Biochemist: The target is a minimal CRISPR polymerase domain-containing protein from an unclassified Flavobacterium, possibly just one domain of it.

Its sequence is: MHNIYIRIDCDNVGDKIEFALYNDDPETAQKISDSIKINIKWLIDNMNQISKGKVLLIGSDDILFETNEEFFNIQKLENLRQEFFMKTNITLSIGVGISIIDALTNLNIAKISGKNRIILNRHSL

The starting minibinder is: SEEYNRRREEKYEQAEREAEEVIRERKAAGDDSLFEITFTFGDDEDGDPEVSAEVHSDKGFVKKLN

Folding the sequences together gives this model.
């Protein structure tokens, strides 16, 4: 049995909030912050629907999810990325691995590669 | 959409075949390294699915696939 770790980050949320503050518009900054909380709840609910696992960490605009390789499906995770964008106009960067450090590393690769993508590693043999 | 999902699945299968062929060729040439495939799932400029792969080993081999 192999665990699968999935780290999901909402792209550019901090930048959007900072932009609102630079425009002297804390009401919009607060609305963005509140919207992200709702969007994170949506992500958690949908992750639970597409796999049998658990949330290990809930951040303001990110989550870390643990599941089993038996229940992991990359096509469903890609569908989630697309659905989140259609719902929120926010893209996701996602790292997937067989350890937490692999998932974190792959998330960083997703971000430096241009965001809005899933990085997944697989060992051969 | 169903068409987007179908195209992504096709590209993933192609990327898998190409990466596995690279590993198979390395092993046939006597490379006994531990190999890993890193897949990137994203979108191209037109919003169509894009799947790419990179093969690397614990001994320094790296090959990016288109």
């Amino acid at each position: 049995m192999h665990n699968i770790y999935i780290r999901i980050d909402c792209d550019n949320v901090g930048d959007k909030i900072e932009f609102a503050l630079y425009n002297d518009d804390p009401e919009t900054a607060q609305k963005i912050s509140d919207s992200i909380k709702i969007n994170i709840k949506w992500l958690i609910d949908n992750m639970n629907q597409i796999s049998k696992g658990k949330v290990l960490l809930i951040g303001s605009d990110d989550i870390l999810f643990e599941t089993n390789e038996e229940f992991f499906n990359i096509q469903k995770l890609e569908n989630l990325r697309q659905e989140f964008f259609m719902k929120t106009n926010i893209t996701l960067s996602i790292g997937v691995g067989i350890s937490i450090i692999d998932a974190l590393t792959n998330l960083n690769i997703a971000k430096i590669s241009g965001k809005n993508r899933i990085i997944l590693n697989r060992h051969s043999l | 959409s169903e068409e987007y999902n179908r195209r992504r699945e096709e590209k993933y299968e192609q990327a898998e075949r190409e990466a596995e062929e690279v590993i198979r060729e390395r092993k046939a040439a006597g490379d006994d390294s531990l190999f890993e495939i890193t897949f990137t799932f994203g979108d191209d400029e037109d919003g169509d699915p894009e799947v790419s792969a990179e093969v690397h080993s614990d001994k320094g081999f790296v090959k990016k696939l288109n």

How does the design sit?

Structural biologist: All structures here are modelled, and every statement about binding is a prediction from a modelled interface, not a measurement. The binder has 66 residues, so any higher residue number belongs to the target.

The binder's first strand pairs with a target strand, with backbone hydrogen bonds from Phe35, Ile37, Phe39 and Phe41 to Ser124, Arg122, Leu120 and Ile118, respectively. Its first helix lays Tyr4, Arg8 and Tyr12 along the target helix spanning Ile74 to Gln82. Glu16 and Glu20 form salt bridges with Arg122, and Asp43 forms one with Arg81. This design is our initial baseline.

Biochemist: What happens with Glu9Gln/Glu16Lys/Lys27Gln/Thr38Ser? Glu9 rests on Gln75 and Glu16 pairs with Arg122, while Lys27 grazes Leu125 and Thr38 grazes Ile119, Leu120 and Asn121.

Structural biologist: Computed binding goes down sharply. Gln9, Gln27 and Ser38 gain hydrogen bonds to Gln75, the Leu125 backbone and Asn121, respectively, but Lys16 finds no stable partner. Reversing the charge beside Arg122 is a likely cost, though the edits are not separated.

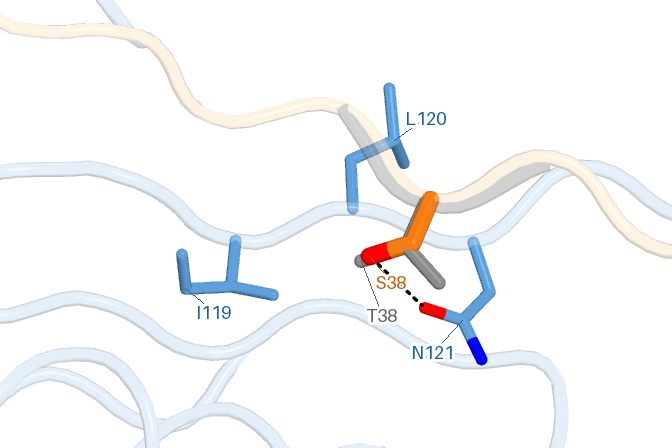
Thr38Ser near Ile119, Leu120 and Asn121, with the old side chain gray, the new one orange and target residues blue. Here and below, any dashes link polar atoms that lie close in one sampled model; a bond that most other predictions lack is treated as absent in the text.

Biochemist: And Thr38Ile alone, at that lightly touching strand position?

Structural biologist: Computed binding goes up, and this becomes the baseline. Ile38 only brushes the same residues, and hydrogen bonds from Asn5 to Asn79 and from Arg8 to the Gln75 backbone disappear, so the contacts don't explain the gain. Isoleucine suits strands and may offer a better nonpolar surface near Ile119.

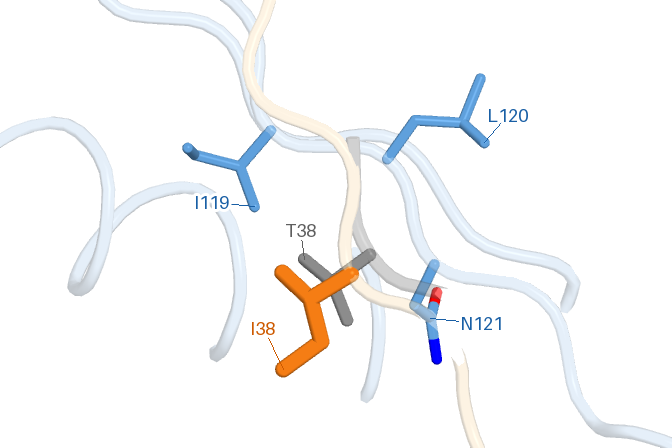
Thr38Ile beside the target's Ile119, Leu120 and Asn121.

Biochemist: How does Arg8Tyr/Asp43Ser fare? Arg8 lies against Glu78, and Asp43 has its salt bridge to Arg81.

Structural biologist: It sends computed binding down. Tyr8 contacts Gln75 and Glu78, and Ser43 hydrogen-bonds to Gln82, but the salt bridge is gone. Tyr4 also stops packing on Gln82, and Phe41 on Glu78. Both edits remove a charge that complements the nearby target surface, which plausibly matters.

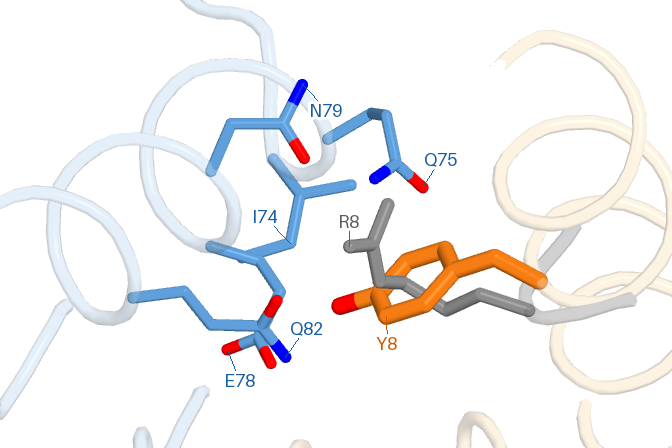
Arg8Tyr with the target's Ile74, Gln75, Glu78, Asn79 and Gln82.

Biochemist: What about Glu9Tyr/Glu16Asn in the helix? Glu9 now hardly reaches Gln75, while Glu16 both lies against Arg122 and pairs with its charge.

Structural biologist: There is a large drop in computed binding. Tyr9 remains peripheral, Asn16 offers Arg122 only a hydrogen bond, and Tyr12 comes off Ile74. A short, neutral amide is probably a poor substitute for glutamate here.

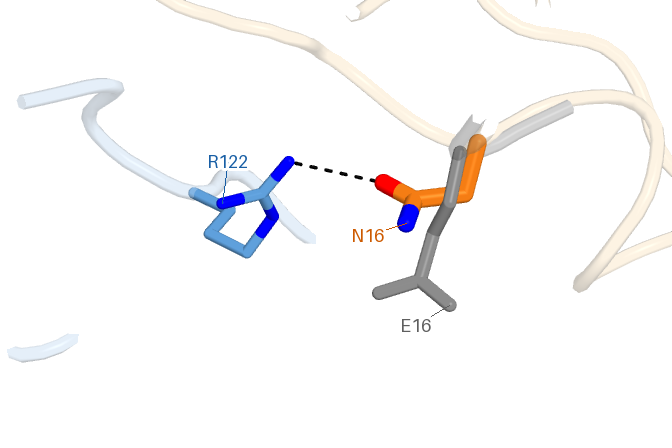
Glu16Asn with the target's Arg122.

Biochemist: Take Arg6Phe/Tyr12Phe/Glu16Met/Phe39His. Arg6 has no lasting target contact, Tyr12 touches Ile74 and hydrogen-bonds to Arg122, and both Glu16 and Phe39 lie against that arginine. What follows?

Structural biologist: Computed binding goes down. Phe6 stays clear of the target, and Phe12 keeps Ile74 but lacks the hydroxyl that bonded to Arg122. Met16 touches the arginine without a salt bridge. His39 contacts Leu120 and hydrogen-bonds to Arg122, apparently too little to compensate.

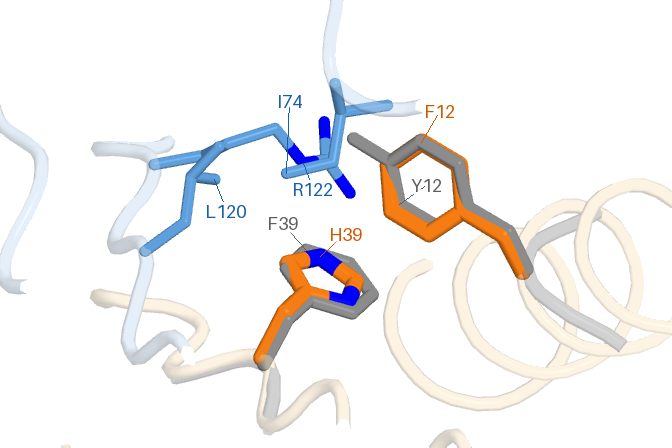
Phe39His and Tyr12Phe among the target's Ile74, Leu120 and Arg122.

Biochemist: And Tyr4Thr/Phe35Thr/Glu36Asp/Phe39Val? Tyr4 packs and hydrogen-bonds at Gln82, Phe35 pairs with Ser124, Glu36 contacts Asn121 and His123, and Phe39 rests on Arg122.

Structural biologist: Computed binding falls steeply. The backbone pairing survives, but Thr4 loses Gln82, Asp36 bonds to His123 instead of Asn121, and Val39 touches Leu120 instead of Arg122. Elsewhere, Arg8 gains a salt bridge to Glu78, while Asp43 sits near that same negative charge. Shrinking several side chains probably leaves the interface underfilled.

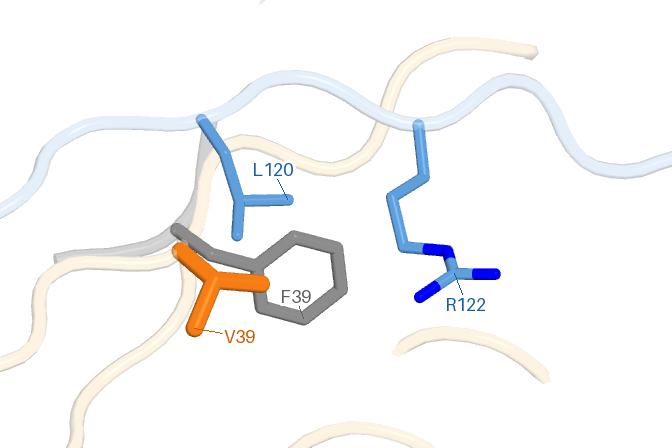
Phe39Val beside the target's Leu120 and Arg122.

Biochemist: What does Glu20Asp do? In this baseline, Glu20 has no persistent partner on the target.

Structural biologist: Computed binding holds level, so the baseline stays. Asp20 does form a salt bridge with Arg122, but Glu16 already supplies one, and another may add little.

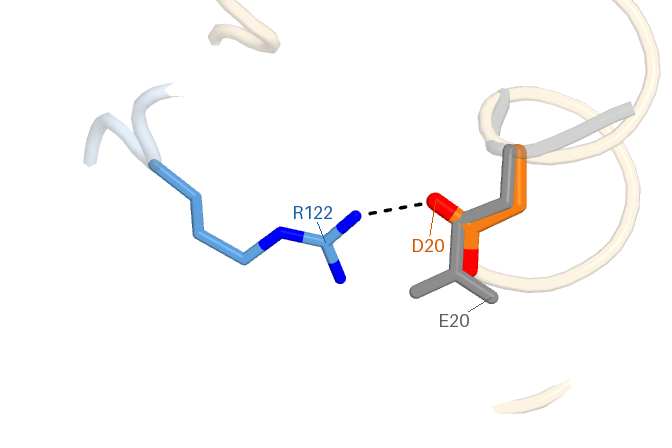
Glu20Asp with the target's Arg122.

Biochemist: And Ile23Met, where the binder's helix just skims Ser124?

Structural biologist: No real change in computed binding. The longer methionine settles against Ser124, but a small polar residue presumably offers little nonpolar surface to bury. The edit is not kept.

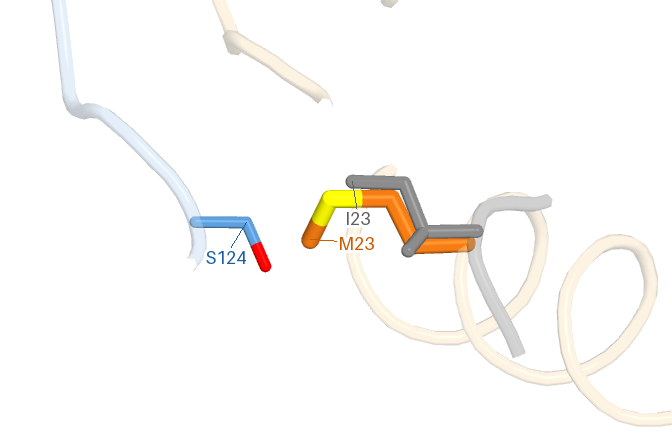
Ile23Met next to the target's Ser124.

Biochemist: How about Glu16Arg by itself, replacing the glutamate that pairs with Arg122?

Structural biologist: Down goes computed binding. Arg16 makes no lasting contact, and Tyr12 loses Ile74. This variant isolates position 16, and suggests that the acid facing Arg122 is worth keeping, whereas a positive side chain is likely repelled.

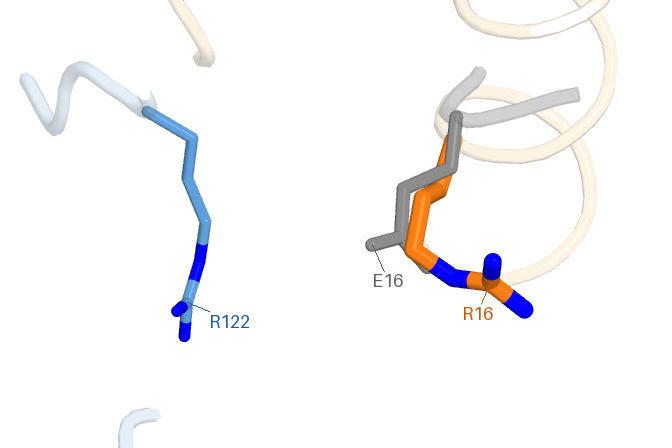
Glu16Arg and the target's Arg122.

Biochemist: What comes of Glu9Asp/Glu36Asn? Glu9 is marginal at Gln75, and Glu36 hydrogen-bonds to Asn121 while resting on it and on His123.

Structural biologist: Computed binding rises, and both edits join the baseline. Asp9 is still marginal, Asn36 keeps the Asn121 hydrogen bond and the His123 contact, and Phe39 now also packs on Leu120. A compact amide may suit these polar neighbors, but neither edit can take the credit alone.

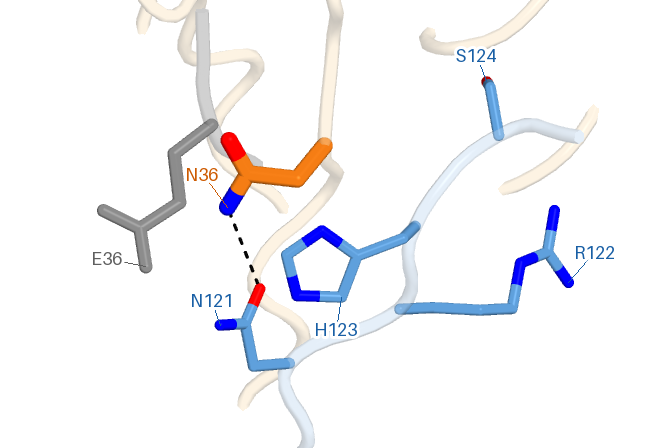
Glu36Asn beside the target's Asn121, Arg122, His123 and Ser124.

Biochemist: And Leu34Lys, in a binder loop with no steady hold on the target?

Structural biologist: It leaves computed binding about where it was. Lys34 makes no stable contact either, as expected for a position off the interface, and Leu34 stays.

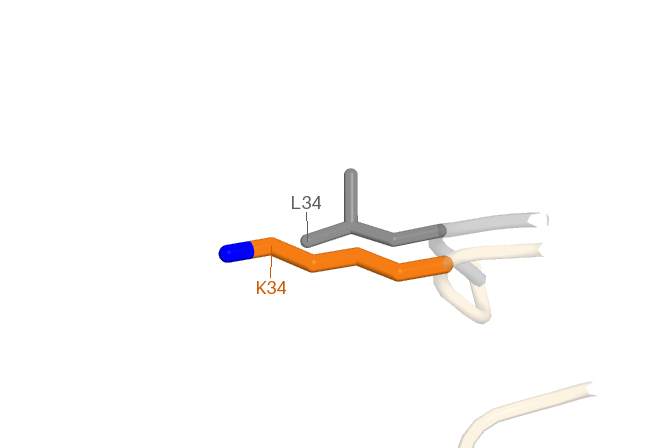
Leu34Lys, with no target residue close enough to be drawn.

Biochemist: What about Phe39Gln/Phe41Val in the strand? Phe39 covers Leu120 and Arg122, and Phe41 sits among Ile74, Glu78, Ile118 and Leu120.

Structural biologist: Computed binding goes down a long way, and the binder cannot be placed with confidence, so I can't describe new contacts. The rings probably form the interface's hydrophobic core, which a polar glutamine and a small valine would struggle to fill.

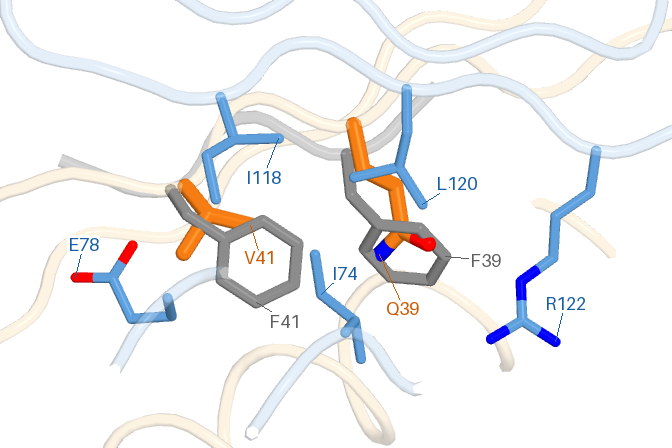
Phe41Val and Phe39Gln with the target's Ile74, Glu78, Ile118, Leu120 and Arg122.

Biochemist: Does Glu20Asp behave differently on the present baseline, where Glu20 does form a salt bridge with Arg122?

Structural biologist: Computed binding is again essentially unchanged. Asp20 keeps the bridge, while Glu16 no longer packs against the arginine. Either acid seems to serve, and the baseline stands.

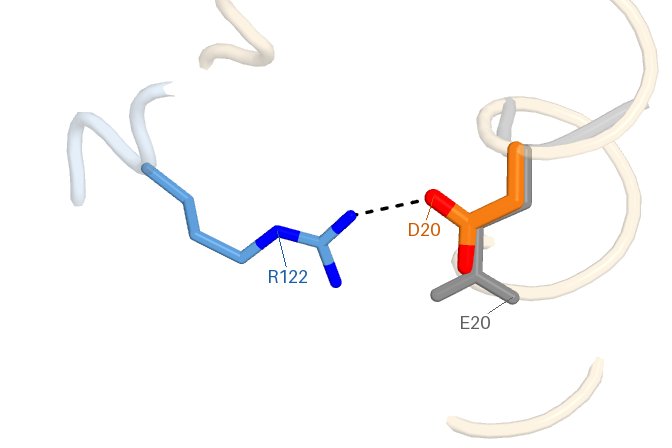
Glu20Asp facing the target's Arg122.

Biochemist: Now combine it as Ala15Leu/Glu20Asp/Gly42Ala/Phe61Leu. Glu20 pairs with Arg122, helix residue Ala15 and loop residue Phe61 lack steady target contacts, and Gly42 grazes Glu78, Arg81, Asn116 and Arg117. What happens?

Structural biologist: This takes computed binding up, and all four edits are carried forward. Ala42 packs against Arg117, Asp20 retains the bridge, and both leucines stay off the target. Glu20Asp was neutral alone, so the others probably contribute. Alanine may steady the strand as well as add contact, and the leucines may affect the binder's own packing.

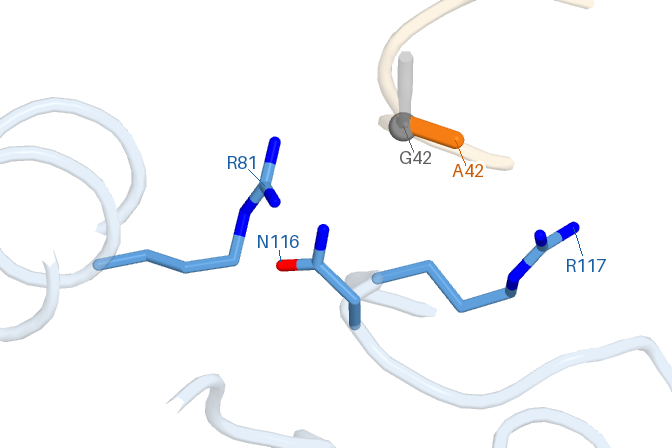
Gly42Ala near the target's Arg81, Asn116 and Arg117.

Biochemist: And Arg8His/Ala42Tyr? Arg8 lies on Glu78 and hydrogen-bonds to Asn79, and Ala42 touches Arg117.

Structural biologist: Computed binding declines. His8 bonds to Gln75 instead, Tyr42 still touches Arg117, and Tyr4 loses Gln82. Asp43 also ends up near the like-charged Glu78. Arginine's reach and charge may be missed, or the bulky tyrosine may shift this end of the interface.

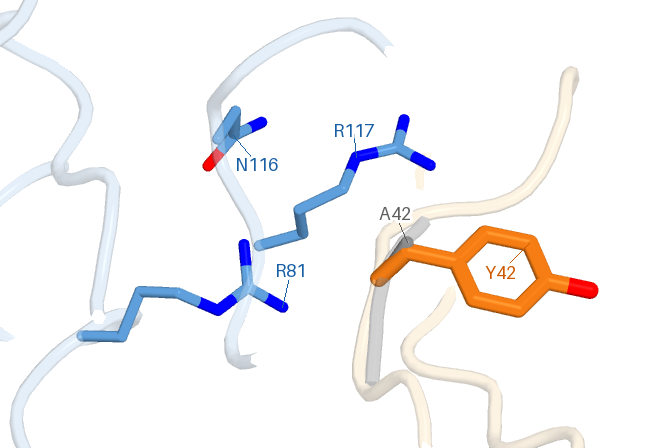
Ala42Tyr with the target's Arg81, Asn116 and Arg117.

Biochemist: How does Asp20Asn/Phe35Met/Ile37Val/Ile38Val do? Asp20 bridges to Arg122, Phe35 and Ile37 pair through their backbones with Ser124 and Arg122, and Ile38 brushes Ile119 through Asn121.

Structural biologist: Computed binding hardly moves, and the baseline is retained. Asn20 hydrogen-bonds to Arg122, and the valines preserve the isoleucines' contacts. Met35 loses the Ser124 pairing and merely skims His123. This end of the strand seems tolerant, and the charge at 20 looks dispensable.

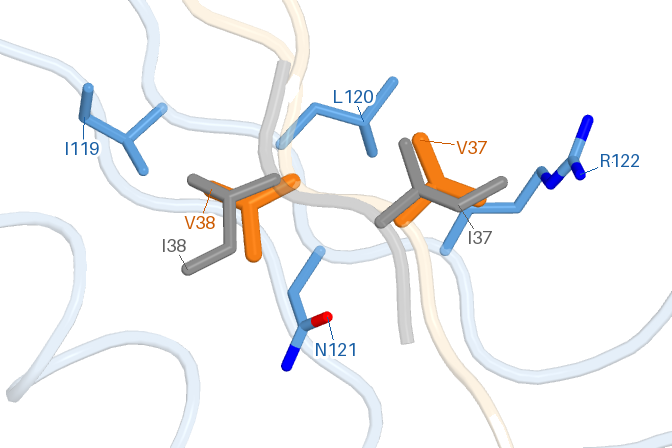
Ile37Val and Ile38Val along the target's Ile119, Leu120, Asn121 and Arg122.

Biochemist: What of Tyr12Glu/Phe39Trp? Tyr12 rests on Ile74, and Phe39 on Leu120 and Arg122.

Structural biologist: The result is far lower computed binding. Trp39 keeps its contacts, and Glu12 bonds to Gln75 and forms a salt bridge with Arg122. However, the Ile74 packing goes, as do the bridges from Glu16 and Asp20 and Asn36's bond to Asn121. The new acid may divert the arginine, or the larger ring may crowd it.

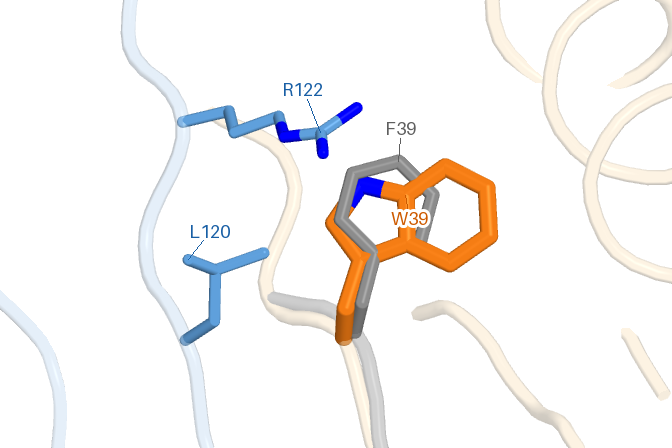
Phe39Trp against the target's Leu120 and Arg122.

Biochemist: And Tyr4Phe/Asp20Asn/Lys27Arg/Phe39Met? Tyr4 bonds to Gln82, Asp20 pairs with Arg122, Lys27 skims Ser124 and Leu125, and Phe39 covers Leu120 and Arg122.

Structural biologist: Computed binding goes down heavily. Phe4, lacking the hydroxyl, loses Gln82. Asn20 and Arg27 bond to the Leu125 backbone, and Met39 touches the same residues as phenylalanine. Since Asp20Asn was tolerated in another combination, I suspect the lost hydroxyl or the lost ring at 39, though neither is isolated.

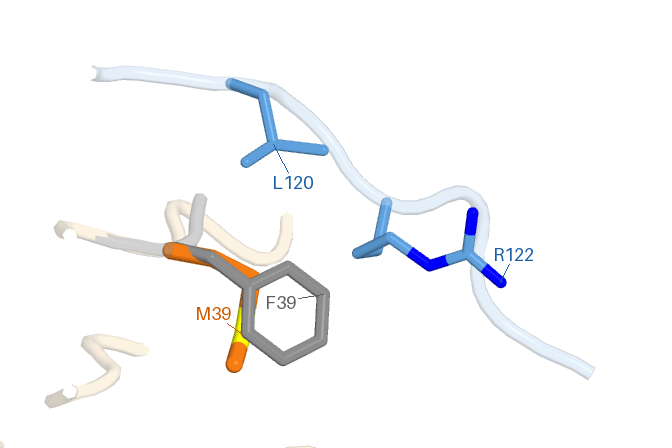
Phe39Met beside the target's Leu120 and Arg122.

Biochemist: Which design comes out best overall?

Structural biologist: The one carrying Glu9Asp/Ala15Leu/Glu20Asp/Glu36Asn/Thr38Ile/Gly42Ala/Phe61Leu. Its computed binding is far above that of the starting design, and its interface is predicted with confidence.

Its sequence is: SEEYNRRRDEKYEQLEREADEVIRERKAAGDDSLFNIIFTFADDEDGDPEVSAEVHSDKGLVKKLN

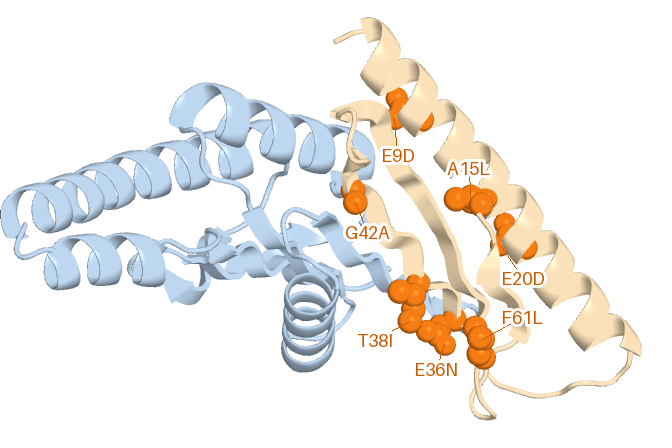
The whole final complex, with the target pale blue, the binder pale orange and side chains that differ from the start as orange spheres.

Biochemist: So what does this target want from a binder?

Structural biologist: The predictions favor a strand paired along the target's Ile118 to Ser124, with phenylalanines at binder positions 39 and 41 covering the patch around Ile74, Ile118 and Leu120. Every variant replacing Phe39 lowers computed binding, although always alongside other edits. The strand also does well with a branched nonpolar residue at 38, asparagine at 36 and alanine at 42.

On the binder's helix, they favor Tyr4 at Gln82, Arg8 by Glu78 and Asn79, Tyr12 on Ile74 and, most clearly, Glu16 opposite Arg122. Asp43 complements Arg81, while positions 20, 23 and 34 look forgiving. They argue against a positive or neutral residue at 16, against replacing the central phenylalanines, and against giving up packing or charge pairing merely to collect new hydrogen bonds.